Fitting a minibinder to an archaeal Longin domain

A surface that mixes aromatic and aliphatic side chains with exposed backbone and charged loops poses a chemical problem: a partner must cover the nonpolar parts without leaving polar groups stranded from water. Our target, an archaeal FUZ/MON1/HPS1 first Longin domain-containing protein, presents such a surface, and our binder is a 69-residue miniprotein. All structures and effects on binding here are computed rather than measured, and may be mistaken.

Target sequence: MNNNLIIEEFWIINWDGITLFSYSPNRDLHPSLMSGFFSAFQSFVGYVGKNEEGNFLNTILIGNYTYKLLTNQLYKLHFILKSSAKVKDKIIGRYLKNFEAMFIEEYRRDLITFDGNASQFENFVKKFE

Starting binder: SNILKASDLTEEQRQKVLAKAERGLEDAKAAVAYLKANRGKMSPEEDERRIKAATRLRNSFIDFIAVLQ

In silico complex, binder last:
């Protein structure tokens, strides 16, 4: 399976707006430039994600890309996957749910005791090898 | 599936997101200009990779702003 088209970028933010983890295979830019895009995107997601009980699965179409987000209310997290718009919606959703399950499984204890230091989640990048 | 749109935001919320996206766009434009003005400080291949990446980011902000309008 060609993961490059399915996983263009992936990130995890909490409801306080802190980025817990981000993956972008394009490392040619200074991180502060990418954080500006994430900040605007996080604000949009934060406003619209407040209104439903249970988990939210929502889609944002921006240019030639699908951004799918999965909101976990138990841990107060947003999982966001940017994919090519050519990828079927069902596939994007399945990858996102798998990443959510893997992240929660590995870091449940760290999420409960989270003190603002996101470096403890850095090893999650190994799932993208 | 739920497709999120600018109409899902109040006008106040939309303006706040738009302001952030517009600031990011200005920073991305500045990055493109800086990298073009500073060609030759790295290999030509690296210069062009970075200019391409900054241009893609600038274009992503343009597309996002279009969604918000």
């Amino acid at each position: 399976m060609n993961n490059n088209l399915i996983i263009e970028e992936f990130w995890i933010i909490n409801w306080d707006g802190i980025t817990l983890f981000s993956y972008s295979p394009n490392r040619d830019l200074h991180p502060s430039l990418m954080s500006g895009f994430f900040s605007a995107f996080q604000s949009f997601v934060g406003y619209v994600g407040k209104n439903e009980e249970g988990n939210f699965l929502n889609t944002i179409l921006i240019g030639n890309y699908t951004y799918k987000l999965l909101t976990n209310q138990l841990y107060k997290l947003h999982f966001i996957l940017k994919s090519s718009a050519k990828v079927k919606d069902k596939i994007i959703g399945r990858y996102l749910k798998n990443f959510e399950a893997m992240f929660i499984e590995e870091y449940r204890r760290d999420l409960i005791t989270f003190d603002g230091n996101a470096s403890q989640f850095e090893n999650f990048v190994k799932k993208f090898e | 599936s739920n497709i999120l749109k600018a109409s899902d935001l109040t006008e106040e919320q939309r303006q706040k997101v738009l302001a952030k996206a517009e600031r990011g766009l200005e920073d991305a434009k500045a990055a493109v200009a800086y990298l073009k003005a500073n060609r030759g400080k790295m290999s030509p291949e690296e210069d062009e990779r970075r200019i391409k990446a900054a241009t893609r980011l600038r274009n992503s902000f343009i597309d996002f702003i279009a969604v918000l309008q």

In the starting model, the binder's N-terminal loop forms backbone hydrogen bonds with target strand residue T59. Binder helix 1 lies along the helical stretch of the target from L33 to Y47. Binder helix 2 runs from the target loop at D28 and L29, past F37, to I62. Each candidate is made from the running best, initially this starting design, and compared with it.

1. F64P, in binder helix 2, is expected to reduce affinity greatly. The phenylalanine sits in a nonpolar pocket formed by target F37, A40, F41, F44 and I62, and with proline the binder cannot be placed reliably. Proline removes the aromatic ring and also lacks the backbone NH that a helix needs, so either defect could be responsible.

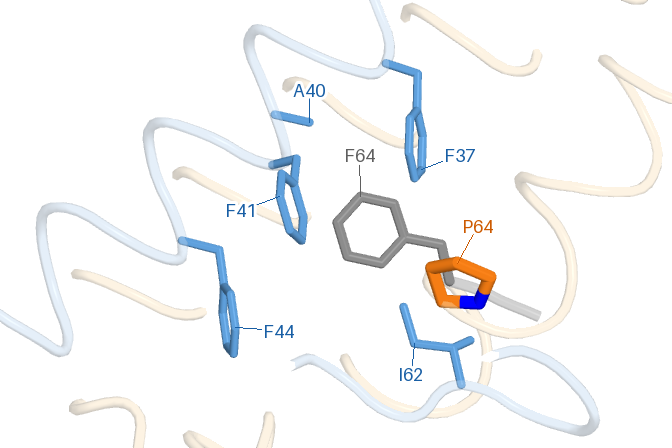
F64P beside target F37, A40, F41, F44 and I62, with the old side chain gray, the new one orange and target residues blue. Here and below, any dashes link polar atoms that lie close in one sampled model; only those that persist from model to model count as bonds in the text.

2. For L4Y, in the binder's N-terminal loop, the predicted effect is negative. Leucine rests against target V48, N58 and I60 while its backbone pairs with T59. Tyrosine keeps all of this and adds hydrogen bonds to target N58 and the V48 backbone. The contacts alone do not explain the loss, though desolvating the hydroxyl may cost more than its new bonds repay.

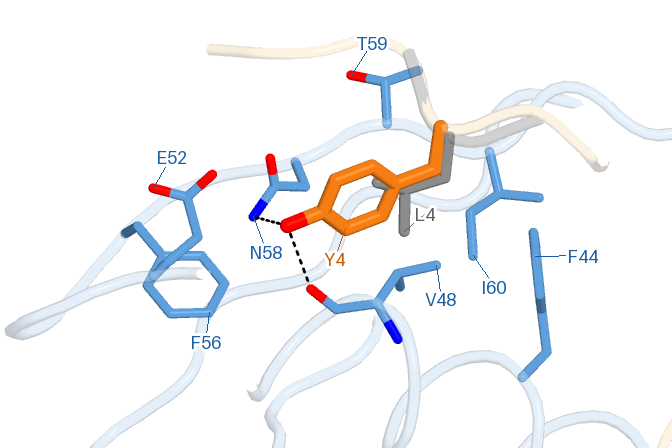
L4Y among target residues including V48, N58, T59 and I60.

3. A53T, in helix 2, is inferior by the score. Alanine touches target L29, whereas threonine also reaches target R27 and hydrogen bonds to the backbone of N26. Threonine is branched at its beta carbon and suits a helix less well than alanine, a cost that may outweigh the added contacts.

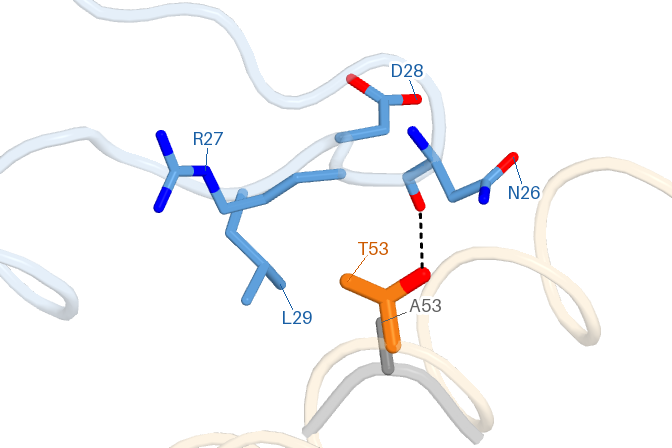
A53T beside target N26, R27, D28 and L29.

4. The K16P candidate is expected to be a weaker binder. This helix 1 lysine only grazes target Y47, and proline makes no lasting contact with the target. With so little direct interaction at stake, disruption of the binder's helix is the likelier cause.

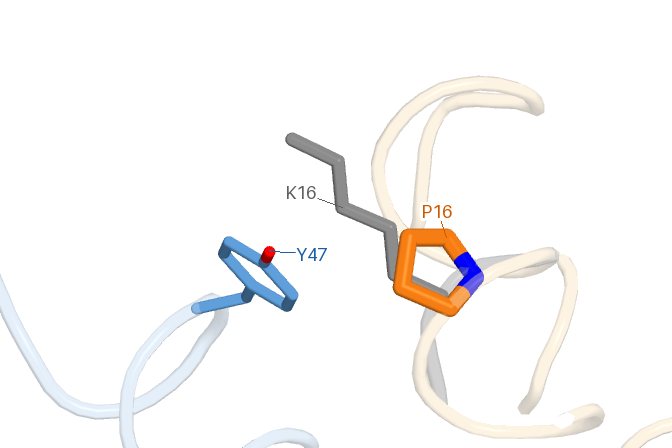
K16P shown with target Y47.

5. Q13I, also in helix 1, brings a predicted loss. Glutamine lies against target Y47, a contact that isoleucine fails to maintain. The shorter, branched side chain probably cannot follow the same path to the tyrosine, so its greater hydrophobicity goes unused.

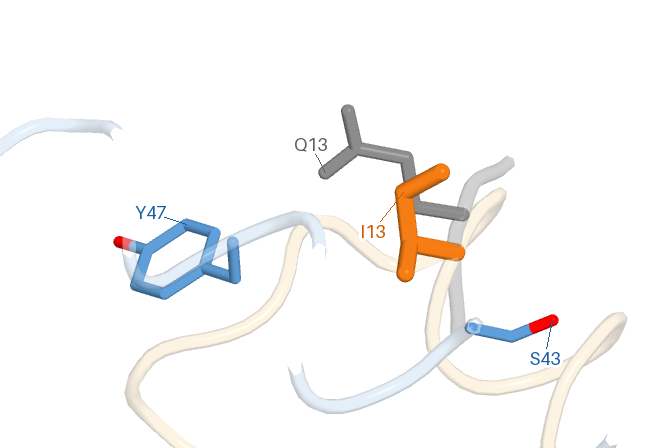
Q13I shown with target S43 and Y47.

6. L4N is expected to reduce affinity. Asparagine preserves the contacts with target V48 and N58 and the backbone pairing with T59, and adds hydrogen bonds to N58 and the T59 backbone. However, it no longer reaches target I60. Taken with L4Y, this suggests that a well-fitted aliphatic group is worth more here than extra polar bonds.

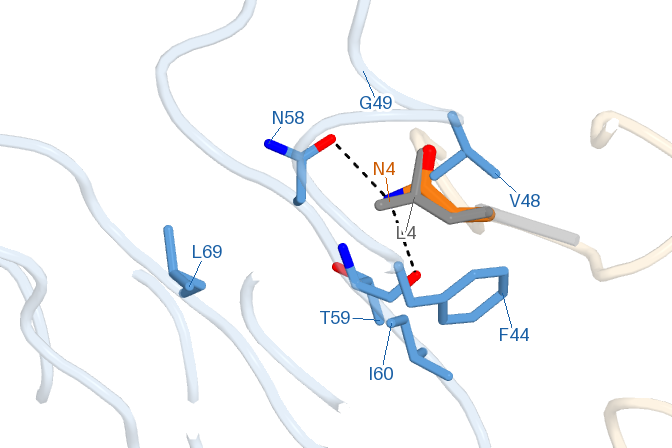
L4N among target residues including V48, N58, T59 and I60.

7. The predicted effect of L9F, in the loop leading into helix 1, is negative. Leucine nestles among target F44, Y47 and V48. Phenylalanine keeps the aromatic neighbors but loses V48, and a new contact between binder L68 and target F44 does not compensate. A flat ring seems to fit this recess less well than leucine's forked tip.

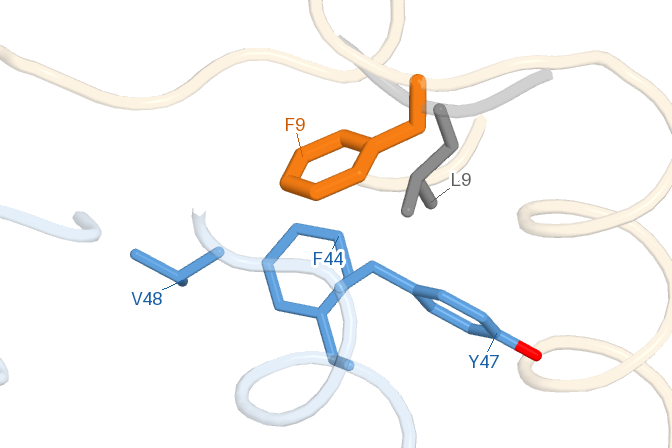
L9F beside target F44, Y47 and V48.

8. Q13M leaves predicted affinity about the same. Methionine lies against target Y47 as glutamine does, and elsewhere binder L4 gains contact with target V45. Comparison with isoleucine suggests that reach and flexibility matter more than polarity at binder position 13. The starting design remains the running best.

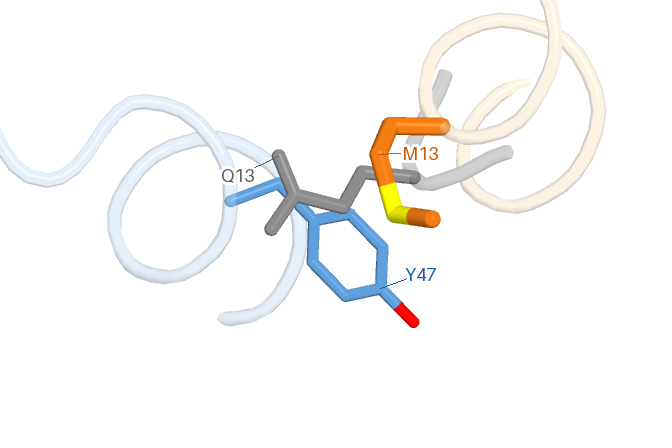
Q13M shown with target Y47.

9. I3T, in the N-terminal loop, is expected to enhance affinity. Isoleucine brushes target T59 and L61, and threonine brushes only T59. Next door, binder L4 gains contacts with target F44 and V45, while farther away binder E46 comes near the like-charged target D28. Threonine retains the beta branching that suits an extended backbone but is more comfortable in water, and it may let the loop seat L4 better. This candidate becomes the running best, and I3T is carried forward.

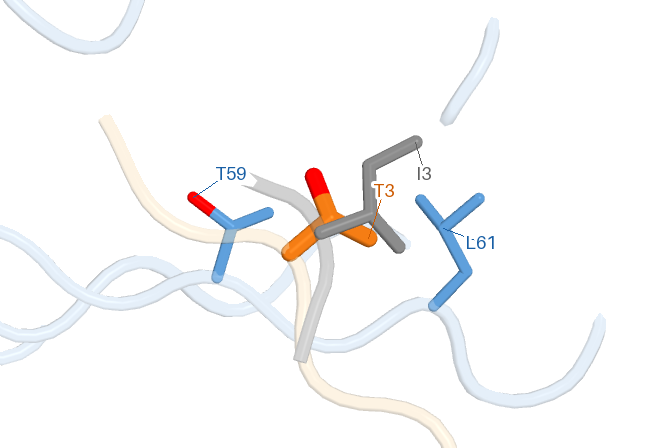
I3T beside target T59 and L61.

10. S1I, at the binder's N terminus, gives a large predicted loss. Serine makes only glancing contact with target L57, T59, K68 and D89. Isoleucine holds no persistent contact, although binder R50 now meets target D28. These modest changes hardly account for the size of the loss, but a small hydroxyl-bearing residue may suit this largely polar patch better.

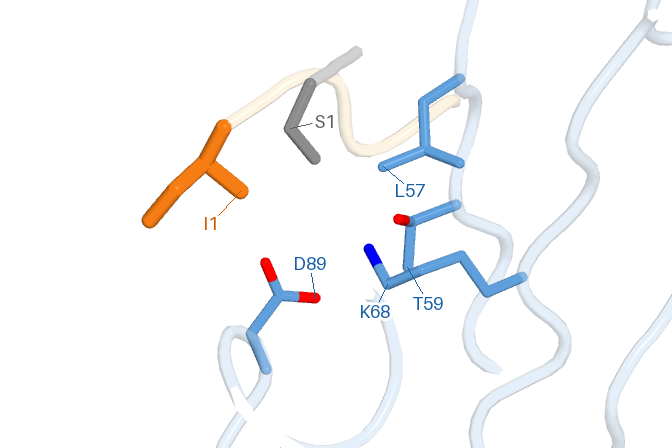
S1I shown with target L57, T59, K68 and D89.

11. A31F, in helix 1, is inferior to the running best by the score. Both alanine and phenylalanine touch target L33, so the much larger side chain finds no new partner. The contacts give no clear reason for the loss; the ring may be crowded or left partly exposed.

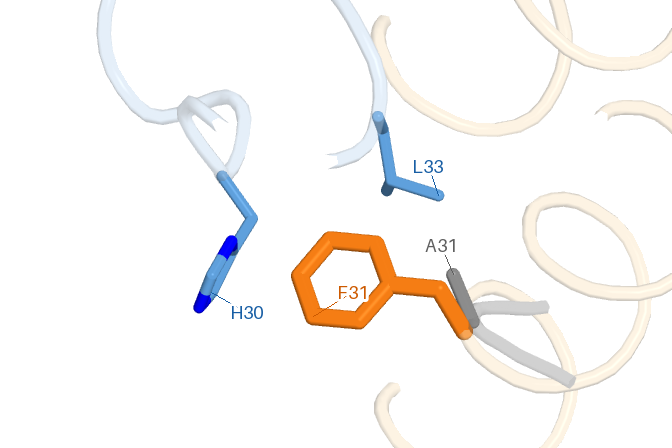
A31F beside target H30 and L33.

12. With A54F, in helix 2, the candidate is expected to be a much weaker binder. Alanine scarcely reaches target L29, whereas phenylalanine presses against L29 and L33. Meanwhile, binder A31 loses target L33, binder K20 no longer rests on target S43, and binder E46 is no longer close to target D28. Changes spread this widely suggest that the ring acts as a wedge and shifts the binder.

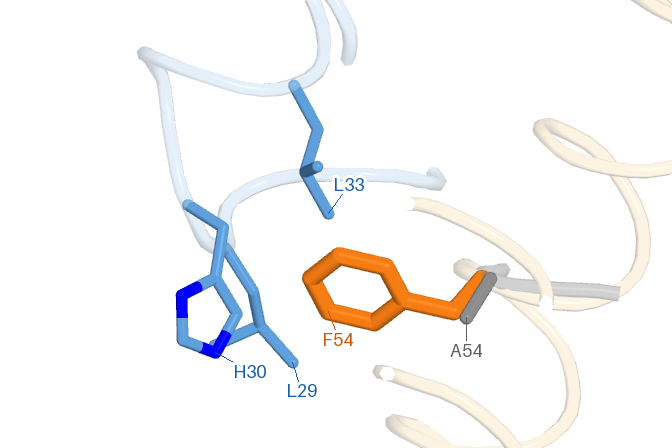
A54F beside target L29, H30 and L33.

13. F64W has a strongly negative predicted effect. In the running best, the phenylalanine contacts target F37, A40, F41, F44, I60 and I62. Tryptophan keeps all but I60, and binder K20 gains a hydrogen bond to target S39. The larger indole probably cannot sit as deeply in the pocket, so aromatic character alone appears insufficient.

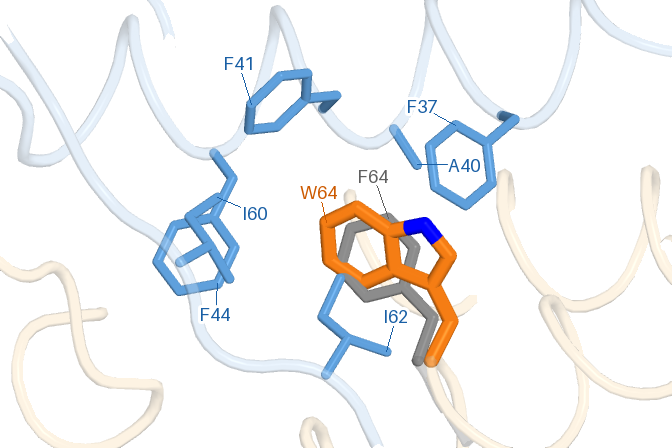
F64W among target F37, A40, F41, F44, I60 and I62.

14. L57K, in helix 2, is expected to reduce affinity sharply. Leucine covers a greasy patch made of target L29, L33 and M34, and the lysine variant has no dependable modelled position on the target. Burying an ammonium group among these side chains would strip it of water without supplying a countercharge, which plausibly explains the result.

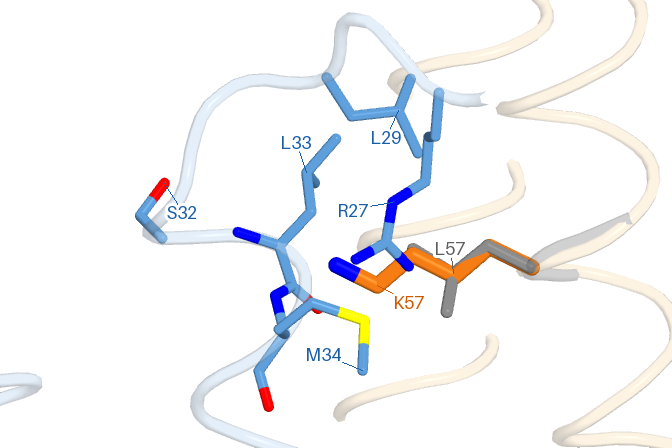
L57K, with the variant laid onto the earlier design's pose, near target residues including L29, L33 and M34.

15. L9Y is far inferior by the score. Where leucine fits against target F44, Y47 and V48, tyrosine leaves the placement of the whole binder uncertain. L9F already suggests that a ring fits poorly here, and a hydroxyl in need of a hydrogen-bond partner may compound the problem.

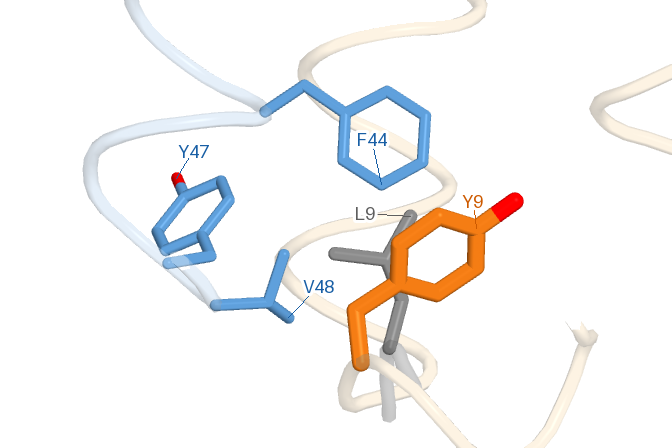
L9Y, superimposed on the earlier design's pose, with target F44, Y47 and V48.

16. F64R produces a large predicted loss. Phenylalanine fills the pocket around target F37, F41 and F44, but with arginine no convincing bound arrangement emerges. A charged guanidinium group is presumably too costly to bury there. Together with proline and tryptophan, arginine points to a need for a nonpolar, helix-compatible residue of about phenylalanine's size.

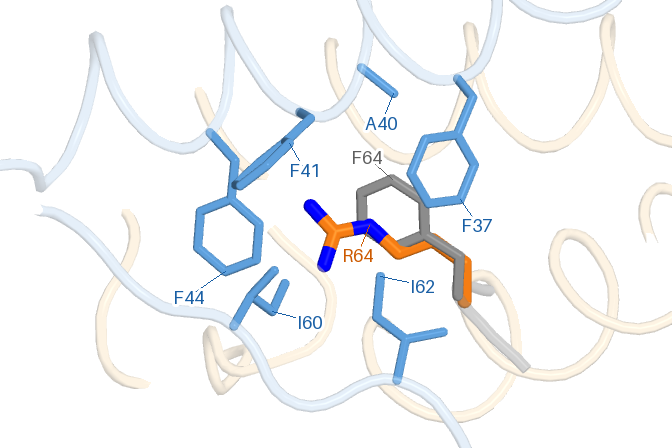
F64R, overlaid on the earlier design's pose, with target F37, A40, F41, F44, I60 and I62.

17. A21L, in helix 1, produces a predicted gain. Alanine hardly reaches target A40, while leucine settles against it, probably filling space left by that small target side chain. Binder K20 also gains a hydrogen bond to target S39, although binder K16 and V17 lose their contacts with target Y47 and F44, respectively. The running best now carries I3T/A21L.

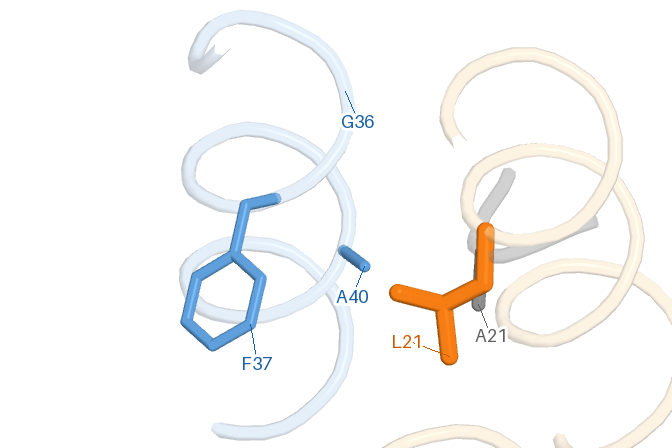
A21L beside target G36, F37 and A40.

18. R50K, in helix 2, is about level with the running best by the score. Arginine lies against target D28 and forms a salt bridge with it, and lysine keeps the contact without the bridge. Binder E46 also ceases to sit near target D28, so reduced repulsion may offset the lost attraction. The substitution is not retained.

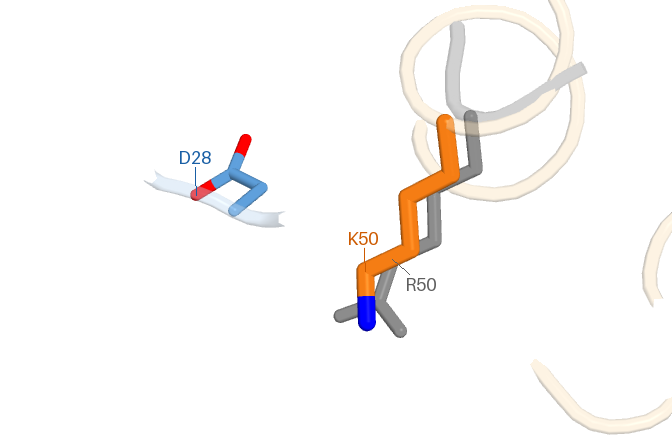
R50K shown with target D28.

19. For R50Y, the predicted effect is roughly neutral. Tyrosine also touches target D28 without a salt bridge, and the close approach of binder E46 to that aspartate again disappears. Since an uncharged ring does about as well as either basic residue, positive charge seems dispensable at binder position 50. Arginine stays.

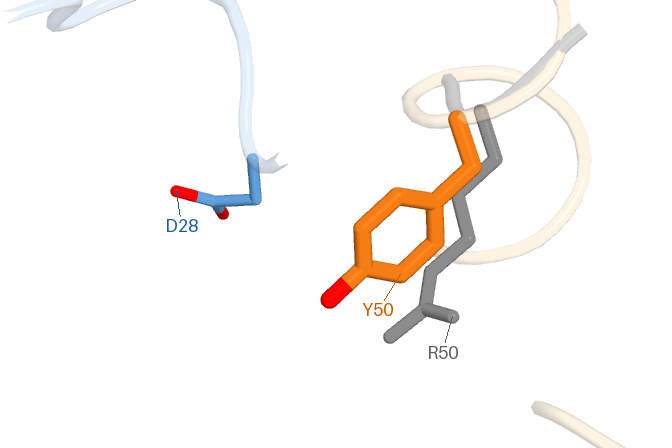
R50Y shown with target D28.

The best design overall is candidate 17, I3T/A21L. Its interface is modelled with confidence, and it is expected to be a much stronger binder than the starting design.

Final binder: SNTLKASDLTEEQRQKVLAKLERGLEDAKAAVAYLKANRGKMSPEEDERRIKAATRLRNSFIDFIAVLQ

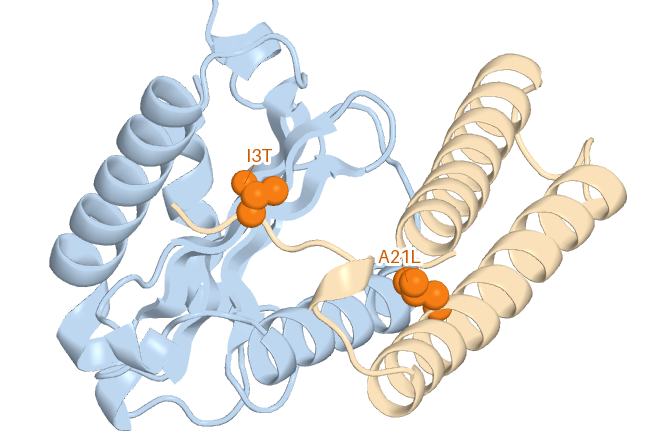
The whole final complex, with the target pale blue, the binder pale orange and the side chains changed by I3T/A21L as orange spheres.

What does this target want from a binder? The predictions favor nonpolar side chains of closely matched size at the positions that carry the interface. Binder F64 fills the pocket around target F37, F41 and F44, and binder L57 covers target L29, L33 and M34. Binder L4 and L9 gather around target F44 and V48, and binder L21 meets target A40. By contrast, the predictions favor keeping alanine at binder positions 31, 53 and 54, close to target L29 and L33.

Around this core, they favor small polar residues at binder positions 1 and 3, in a loop whose backbone pairs with target L57 and T59. In the final model, binder S1 also hydrogen bonds to target T59 and K68. Binder position 13 suits a flexible side chain that reaches target Y47, either glutamine or methionine. Binder R49 and R50 form salt bridges with target D28, though position 49 is untested and position 50 accepts lysine or tyrosine.

The predictions disfavor proline within the helices, charge against the nonpolar patches, and larger rings at binder positions 4, 9, 31, 54 and 64. At this site, they favor preserving a close nonpolar fit over adding hydrogen bonds.